Reading mutations in a minibinder against a Streptomyces barstar-domain protein

The target is a barstar (barnase inhibitor) domain-containing protein from Streptomyces.

Target sequence: MTETGSSGASGRGGGEHLRRARAEDGPAGVDAPGDPGPVLALAAESGRAVLLLDLAGVRDKAGFMDRCTTRLDLPDWFGRNWDALADCLTDLSWLPAAQGRVLVLAGWAEYAREQPRDWAVAREVLAEASEYWRTRETPLTVLLTVA

Starting binder sequence: QGFEIVNPPAPFARAMARAKRRAASGEEVYTPEVVEERVAELRRELDNEDLVIVFRLNLRAIGAEQRRRAQ

Predicted starting complex, target first:
Amino acid sequence: MTETGSSGASGRGGGEHLRRARAEDGPAGVDAPGDPGPVLALAAESGRAVLLLDLAGVRDKAGFMDRCTTRLDLPDWFGRNWDALADCLTDLSWLPAAQGRVLVLAGWAEYAREQPRDWAVAREVLAEASEYWRTRETPLTVLLTVA
Amino acid sequence: QGFEIVNPPAPFARAMARAKRRAASGEEVYTPEVVEERVAELRRELDNEDLVIVFRLNLRAIGAEQRRRAQ
């Protein structure tokens, strides 16, 4: 896993609350790269595996699926569609054993703006995966960075 | 800045909504002491340390923003 944007948009986040007032349908339009480092460090210390899905530069579904493939080490049989992604996220057997997992999505605002319907589907797939794992031995917590 | 939980459990969602409202109204300032008090309250309702950690971090971010705006 690689972390990007850790210092690229650091600092003030100037105007983030004013950008909220842009009224581009909620917080998706104001995302700035956040530093997930503290969550990553604490989760790893508790025996959790942390996965960083850095979506910086992703503008469409093909790019999103590519980034999922590389960041989550998806298997060769991944069909690069939403149903296939849902299947992968409720499997995860190819990843190192862990007592639970934290999936952090960063840099998602551009994709959300460019492809809002696709982003809504991605959110649904992530929510369903989180719910699938909630009562199992290895929970999956899904986080979005927000400004 | 902070984190949004996708599909959060109800106690987490309620605690976050309350914290955001109190910060927006100025009713509460999220100093380190207040953050730990709100974290302790959530721990009594939620047995998931990962979510408690995220909650703590989100409240710290709210507090930092409050301090920045007060300068």

Every structure and outcome described here comes from calculation, and none has been measured.

Q: With the starting binder as the reference, what does N7T do in the loop after its first strand?

A: Predicted binding is reduced. N7 rests against target A127 and hydrogen-bonds to target E131, whereas threonine only grazes A127. A salt bridge appears between binder R56 and target E45, but apparently does not make up for the loss.

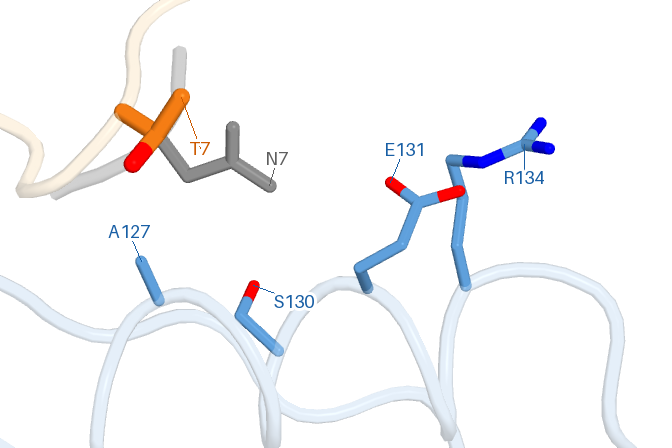
N7T beside target A127 and E131, with the old side chain gray, the new one orange and target residues blue. Each close-up shows one of several predicted models, with close polar atoms joined by dashes; the discussion ignores those that don't recur across predictions.

Q: How does I53Y fare in the binder's third helix?

A: Predicted binding is essentially unchanged. Tyrosine keeps isoleucine's contact with target L42 and also reaches P38, but the extra contact brings no clear benefit. The reference keeps I53.

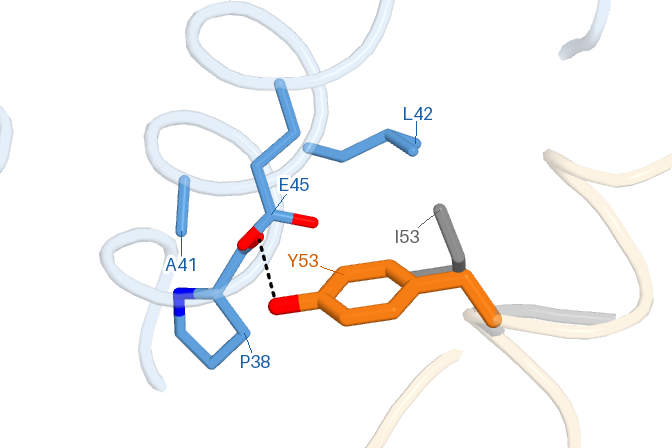
I53Y near target P38, A41, L42 and E45.

Q: Back in the binder's loop, what about N7I?

A: The calculation strongly disfavors it. Isoleucine still lies against target A127, and binder R56 again pairs with target E45, but the hydrogen bond to E131 is gone. Both mutants at position 7 lose that bond, and isoleucine may fare worse because it puts a wholly nonpolar group beside a charged one.

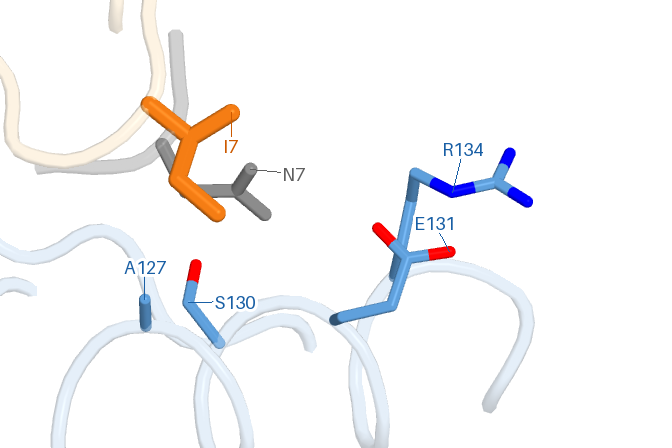
N7I with target A127, S130, E131 and R134.

Q: What happens with F3W, in the binder's first strand?

A: This mutant is a far poorer predicted binder. Like phenylalanine, tryptophan touches target V39, L143 and T145, and it adds V104. The contacts alone do not explain the drop, though the larger ring may fit awkwardly.

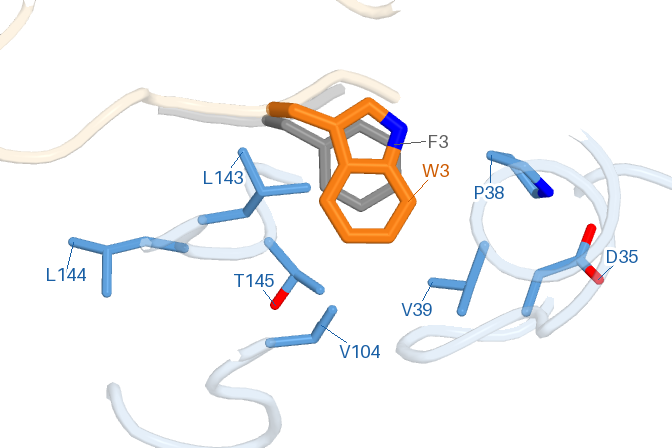
F3W among target V39, V104, L143 and T145.

Q: What is the effect of E65F, late in the binder's third helix?

A: The predicted effect is neutral. Neither glutamate nor phenylalanine makes lasting contact with the target here, so the new ring has no evident partner.

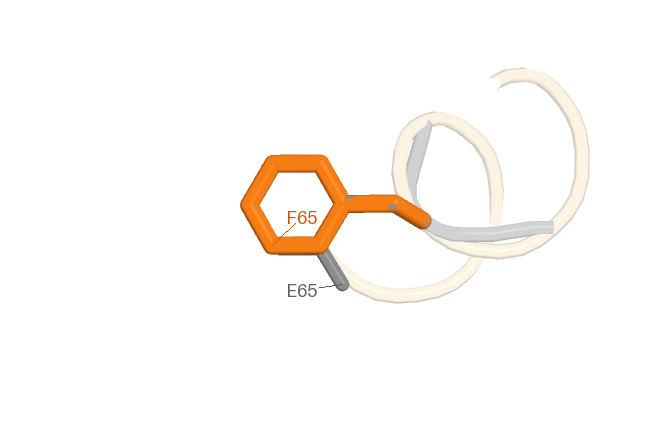
E65F, with the old binder laid onto the new pose and no target residue near enough to draw.

Q: And Q1I, at the binder's N-terminus?

A: It leaves predicted binding about the same. Glutamine only brushes target P33, D35, V146 and A147, and isoleucine brushes V146 and A147. Neither side chain appears to anchor the strand.

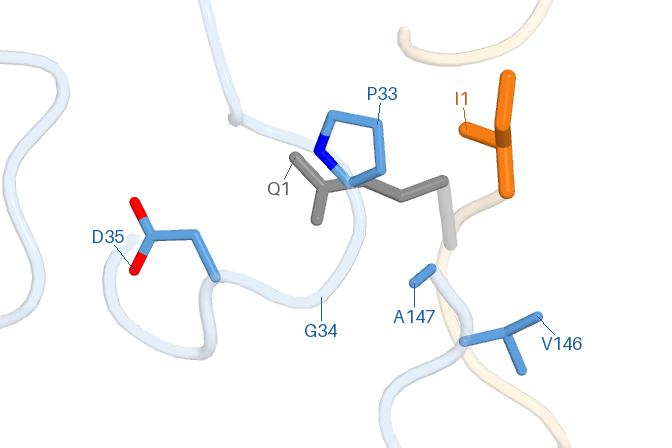
Q1I near target P33, D35, V146 and A147.

Q: How does the calculation treat F3Y, in the binder's first strand?

A: Predicted binding is improved, and this mutant becomes the reference. Tyrosine preserves the ring's contacts with target V39, L143 and T145 and adds a hydrogen bond to the backbone of target D35. Its hydroxyl probably accounts for the gain, supplying a polar link with little extra bulk.

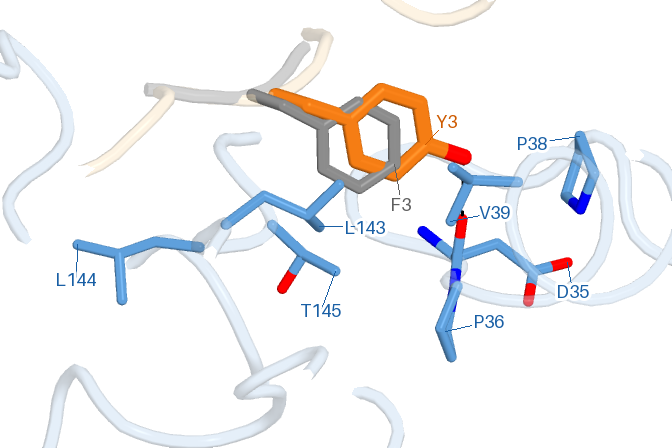
F3Y with target D35, V39, L143 and T145.

Q: With Y3 carried forward, what does V6G do just past the binder's strand?

A: The predicted effect is strongly negative. V6 nestles among target L126, A127, V142 and L144, while its backbone hydrogen-bonds to that of V142. With glycine, the binder cannot be placed reliably. Removing the side chain likely empties a hydrophobic pocket and loosens the backbone.

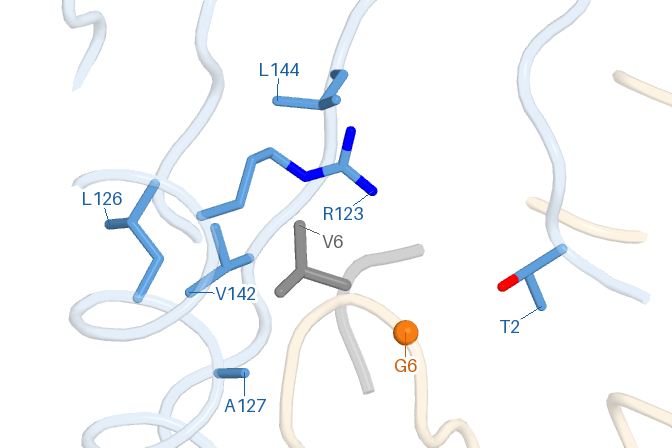
V6G laid onto the earlier design's pose, with target L126, A127, V142 and L144.

Q: What follows from E4W, in the binder's strand?

A: Predicted binding is sharply reduced. E4 forms a salt bridge with target R123 and meets target L144 through both packing and a backbone hydrogen bond. Tryptophan retains the L144 interactions and touches target D25 and V146, but the salt bridge disappears and the binder shifts. Added surface seems a poor substitute for the charge pair.

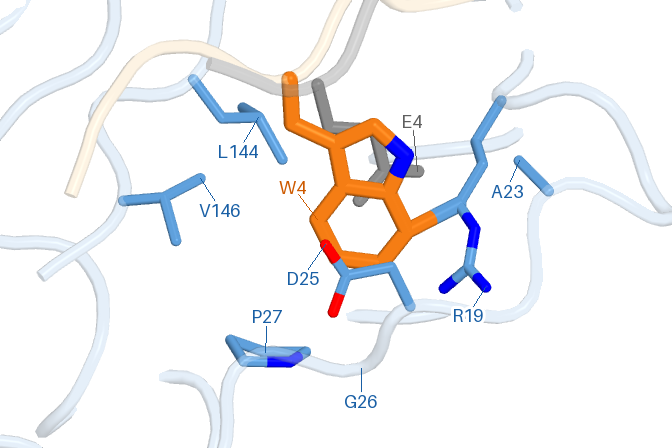
E4W near target D25, L144 and V146.

Q: Farther along the binder's loop, how does P9W do?

A: It is heavily disfavored by the calculation, which finds no dependable arrangement for the complex. P9 has no persistent target contact, so lost contacts cannot explain this. Proline may hold the loop in shape, or tryptophan may be too bulky here.

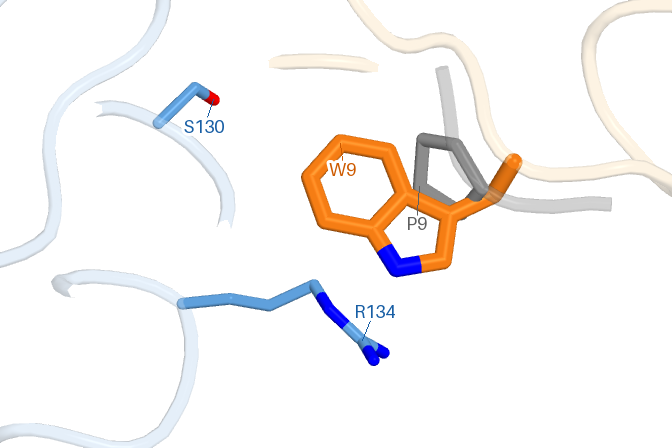
P9W with target S130 and R134.

Q: What if the binder's strand takes a small polar residue, as in E4S?

A: The result is a much poorer predicted binder. Serine keeps the backbone hydrogen bond to target L144 but loses the packing there and the salt bridge to target R123, and the pose moves. Large and small replacements both suffer, which points to glutamate's charge as the likely requirement.

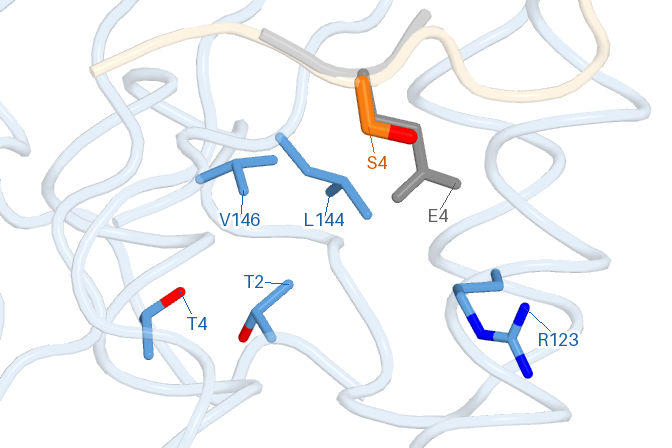
E4S beside target R123, L144 and V146.

Q: What does R21G do in the binder's first helix?

A: The calculation shows no real preference. Neither residue engages the target consistently. Glycine often destabilizes helices, but no such cost shows in this comparison.

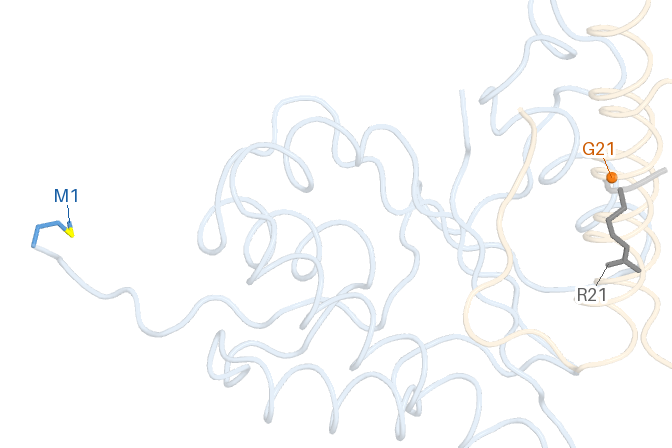
R21G with target M1.

Q: How does Y3K, in the binder's strand, compare with the reference?

A: Predicted binding is greatly reduced, and the binder's placement becomes uncertain. The mutation removes the ring that lies against target V39, L143 and T145, along with the hydroxyl suited to bonding with D35. A flexible, charged lysine is presumably a poor match for this largely nonpolar patch.

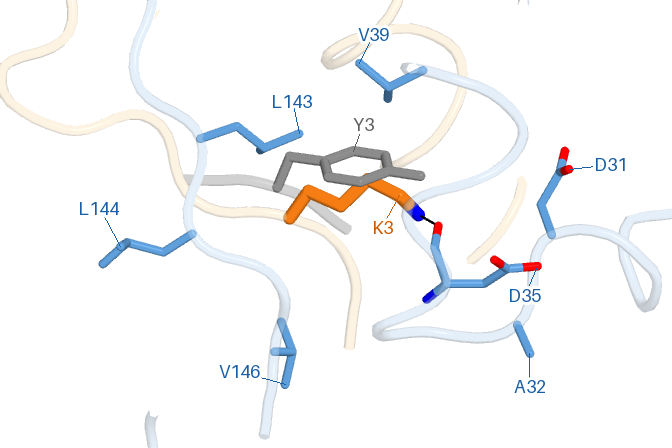
Y3K near target D35, V39 and L143.

Q: What is the outcome of D50F, in the binder's third helix?

A: The predicted effect is strongly positive, and the reference now carries F3Y+D50F. D50 touches target R48 and V102 and forms a salt bridge with R48. Phenylalanine gives up the bridge, still touches both residues, and extends to target V39, L42 and A43. Covering this hydrophobic surface appears to outweigh both the lost charge pair and a lost contact between binder L57 and target P38.

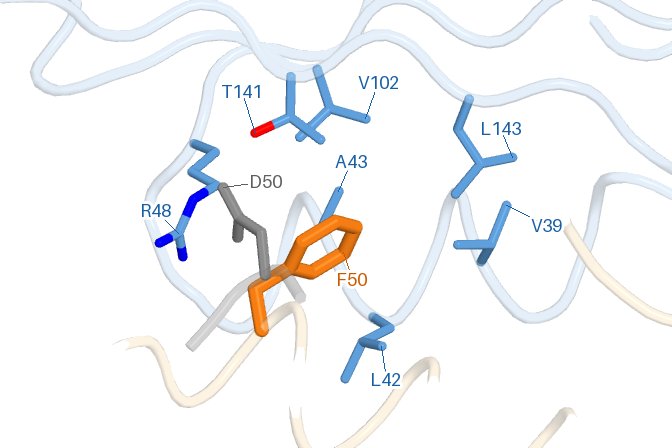
D50F among target V39, L42, A43, R48 and V102.

Q: What does F50E do at the same binder position?

A: This mutant is strongly disfavored by the calculation. Glutamate restores the salt bridge to target R48 and touches V102 and T141, but leaves V39, L42 and A43. Elsewhere, binder Y3, L51 and L57 gain contacts with target V39, T141 and P38, respectively. These do not compensate, suggesting that nonpolar coverage matters more than charge at position 50.

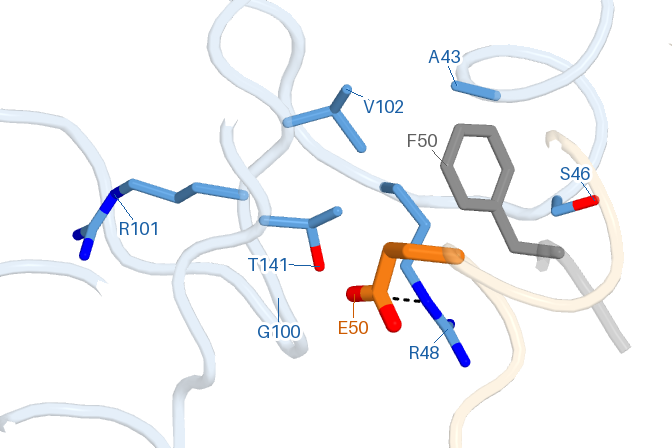
F50E with target A43, R48, V102 and T141.

Q: And the binder mutation F50Y?

A: Predicted binding holds about level, so F50 stays. Tyrosine keeps the contacts with target L42, A43, R48 and V102 and trades packing against V39 for a hydrogen bond to its backbone. Binder V54 also meets target L143. Either ring seems able to fill this site.

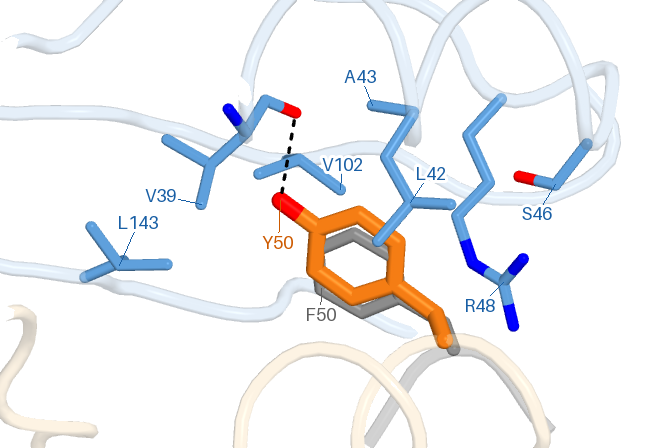
F50Y among target V39, L42, A43, R48 and V102.

Q: One turn along the binder's helix, what comes of I53E?

A: The predicted effect is negligible. Glutamate leans on target L42 as isoleucine does, and binder F50 picks up target T141. Perhaps the position is exposed enough for glutamate's carbon chain to touch L42 while its charge stays in water.

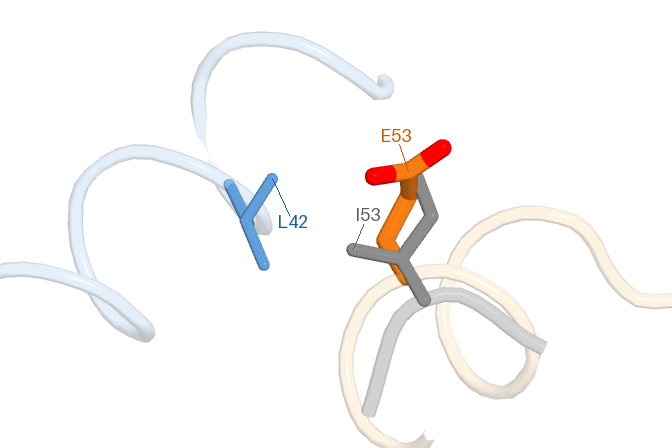
I53E beside target L42.

Q: What happens when Q1G removes the binder's first side chain?

A: Predicted binding is about the same. In the current reference, Q1 bonds to target V146 backbone to backbone. Glycine does likewise and also bonds to the backbone of target A147. Such bonds need no side chain, which fits the tolerance seen with Q1I.

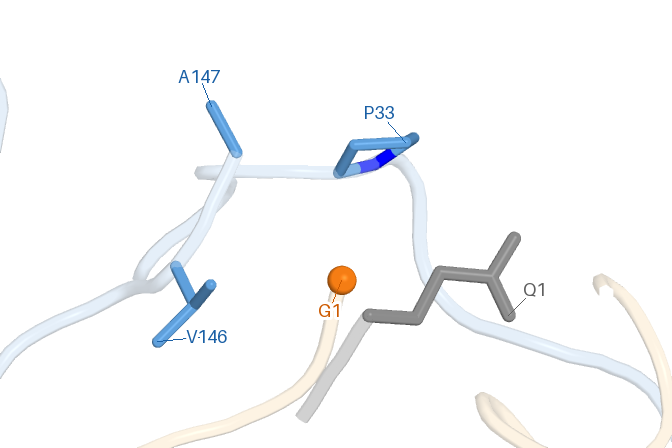
Q1G near target P33, V146 and A147.

Q: How does I5V fare in the binder's strand?

A: The calculation rates it about equal to the reference. Isoleucine touches target T141 and L143, while the shorter valine reaches only L143. That hydrophobic contact may be enough, but with no gain, I5 stays.

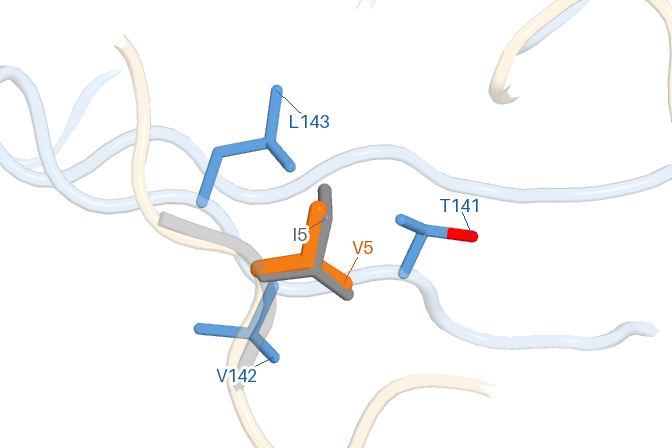
I5V beside target T141, V142 and L143.

The best design overall carries F3Y+D50F. It is a far better predicted binder than the start, and its interface is modelled with confidence.

Final sequence: QGYEIVNPPAPFARAMARAKRRAASGEEVYTPEVVEERVAELRRELDNEFLVIVFRLNLRAIGAEQRRRAQ

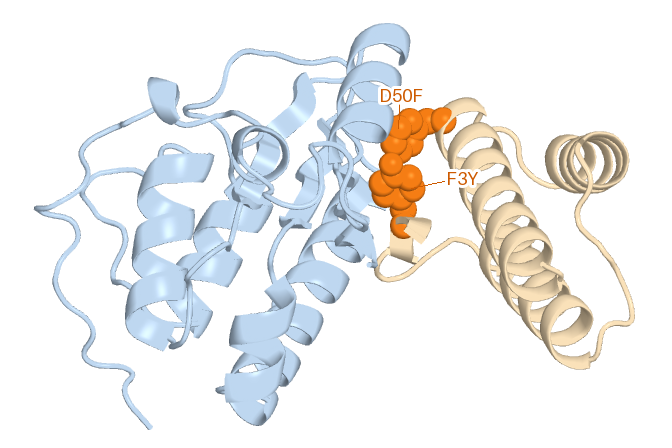
The final complex, with the target pale blue, the binder pale orange and the side chains changed by F3Y+D50F as orange spheres.

The predictions favor a binder whose N-terminal strand and adjoining loop pair with the backbone of target V142, L144 and V146. Along that stretch, they prefer tyrosine at binder position 3, covering target V39, L143 and T145 and bonding to D35. They also favor glutamate at 4 for target R123, valine at 6 for the pocket by target L126 and A127, and asparagine at 7 for target E131. From the binder's third helix, position 50 does best with phenylalanine or tyrosine against target V39, L42, A43, R48 and V102.

Binder position 5 accepts isoleucine or valine, and positions 1, 21, 53 and 65 tolerate the mutations tried. The predictions argue against tryptophan or lysine at 3, losing the charge at 4, glycine at 6, threonine or especially isoleucine at 7, and tryptophan in place of P9. They also disfavor an acidic residue at 50, even though it can pair with target R48.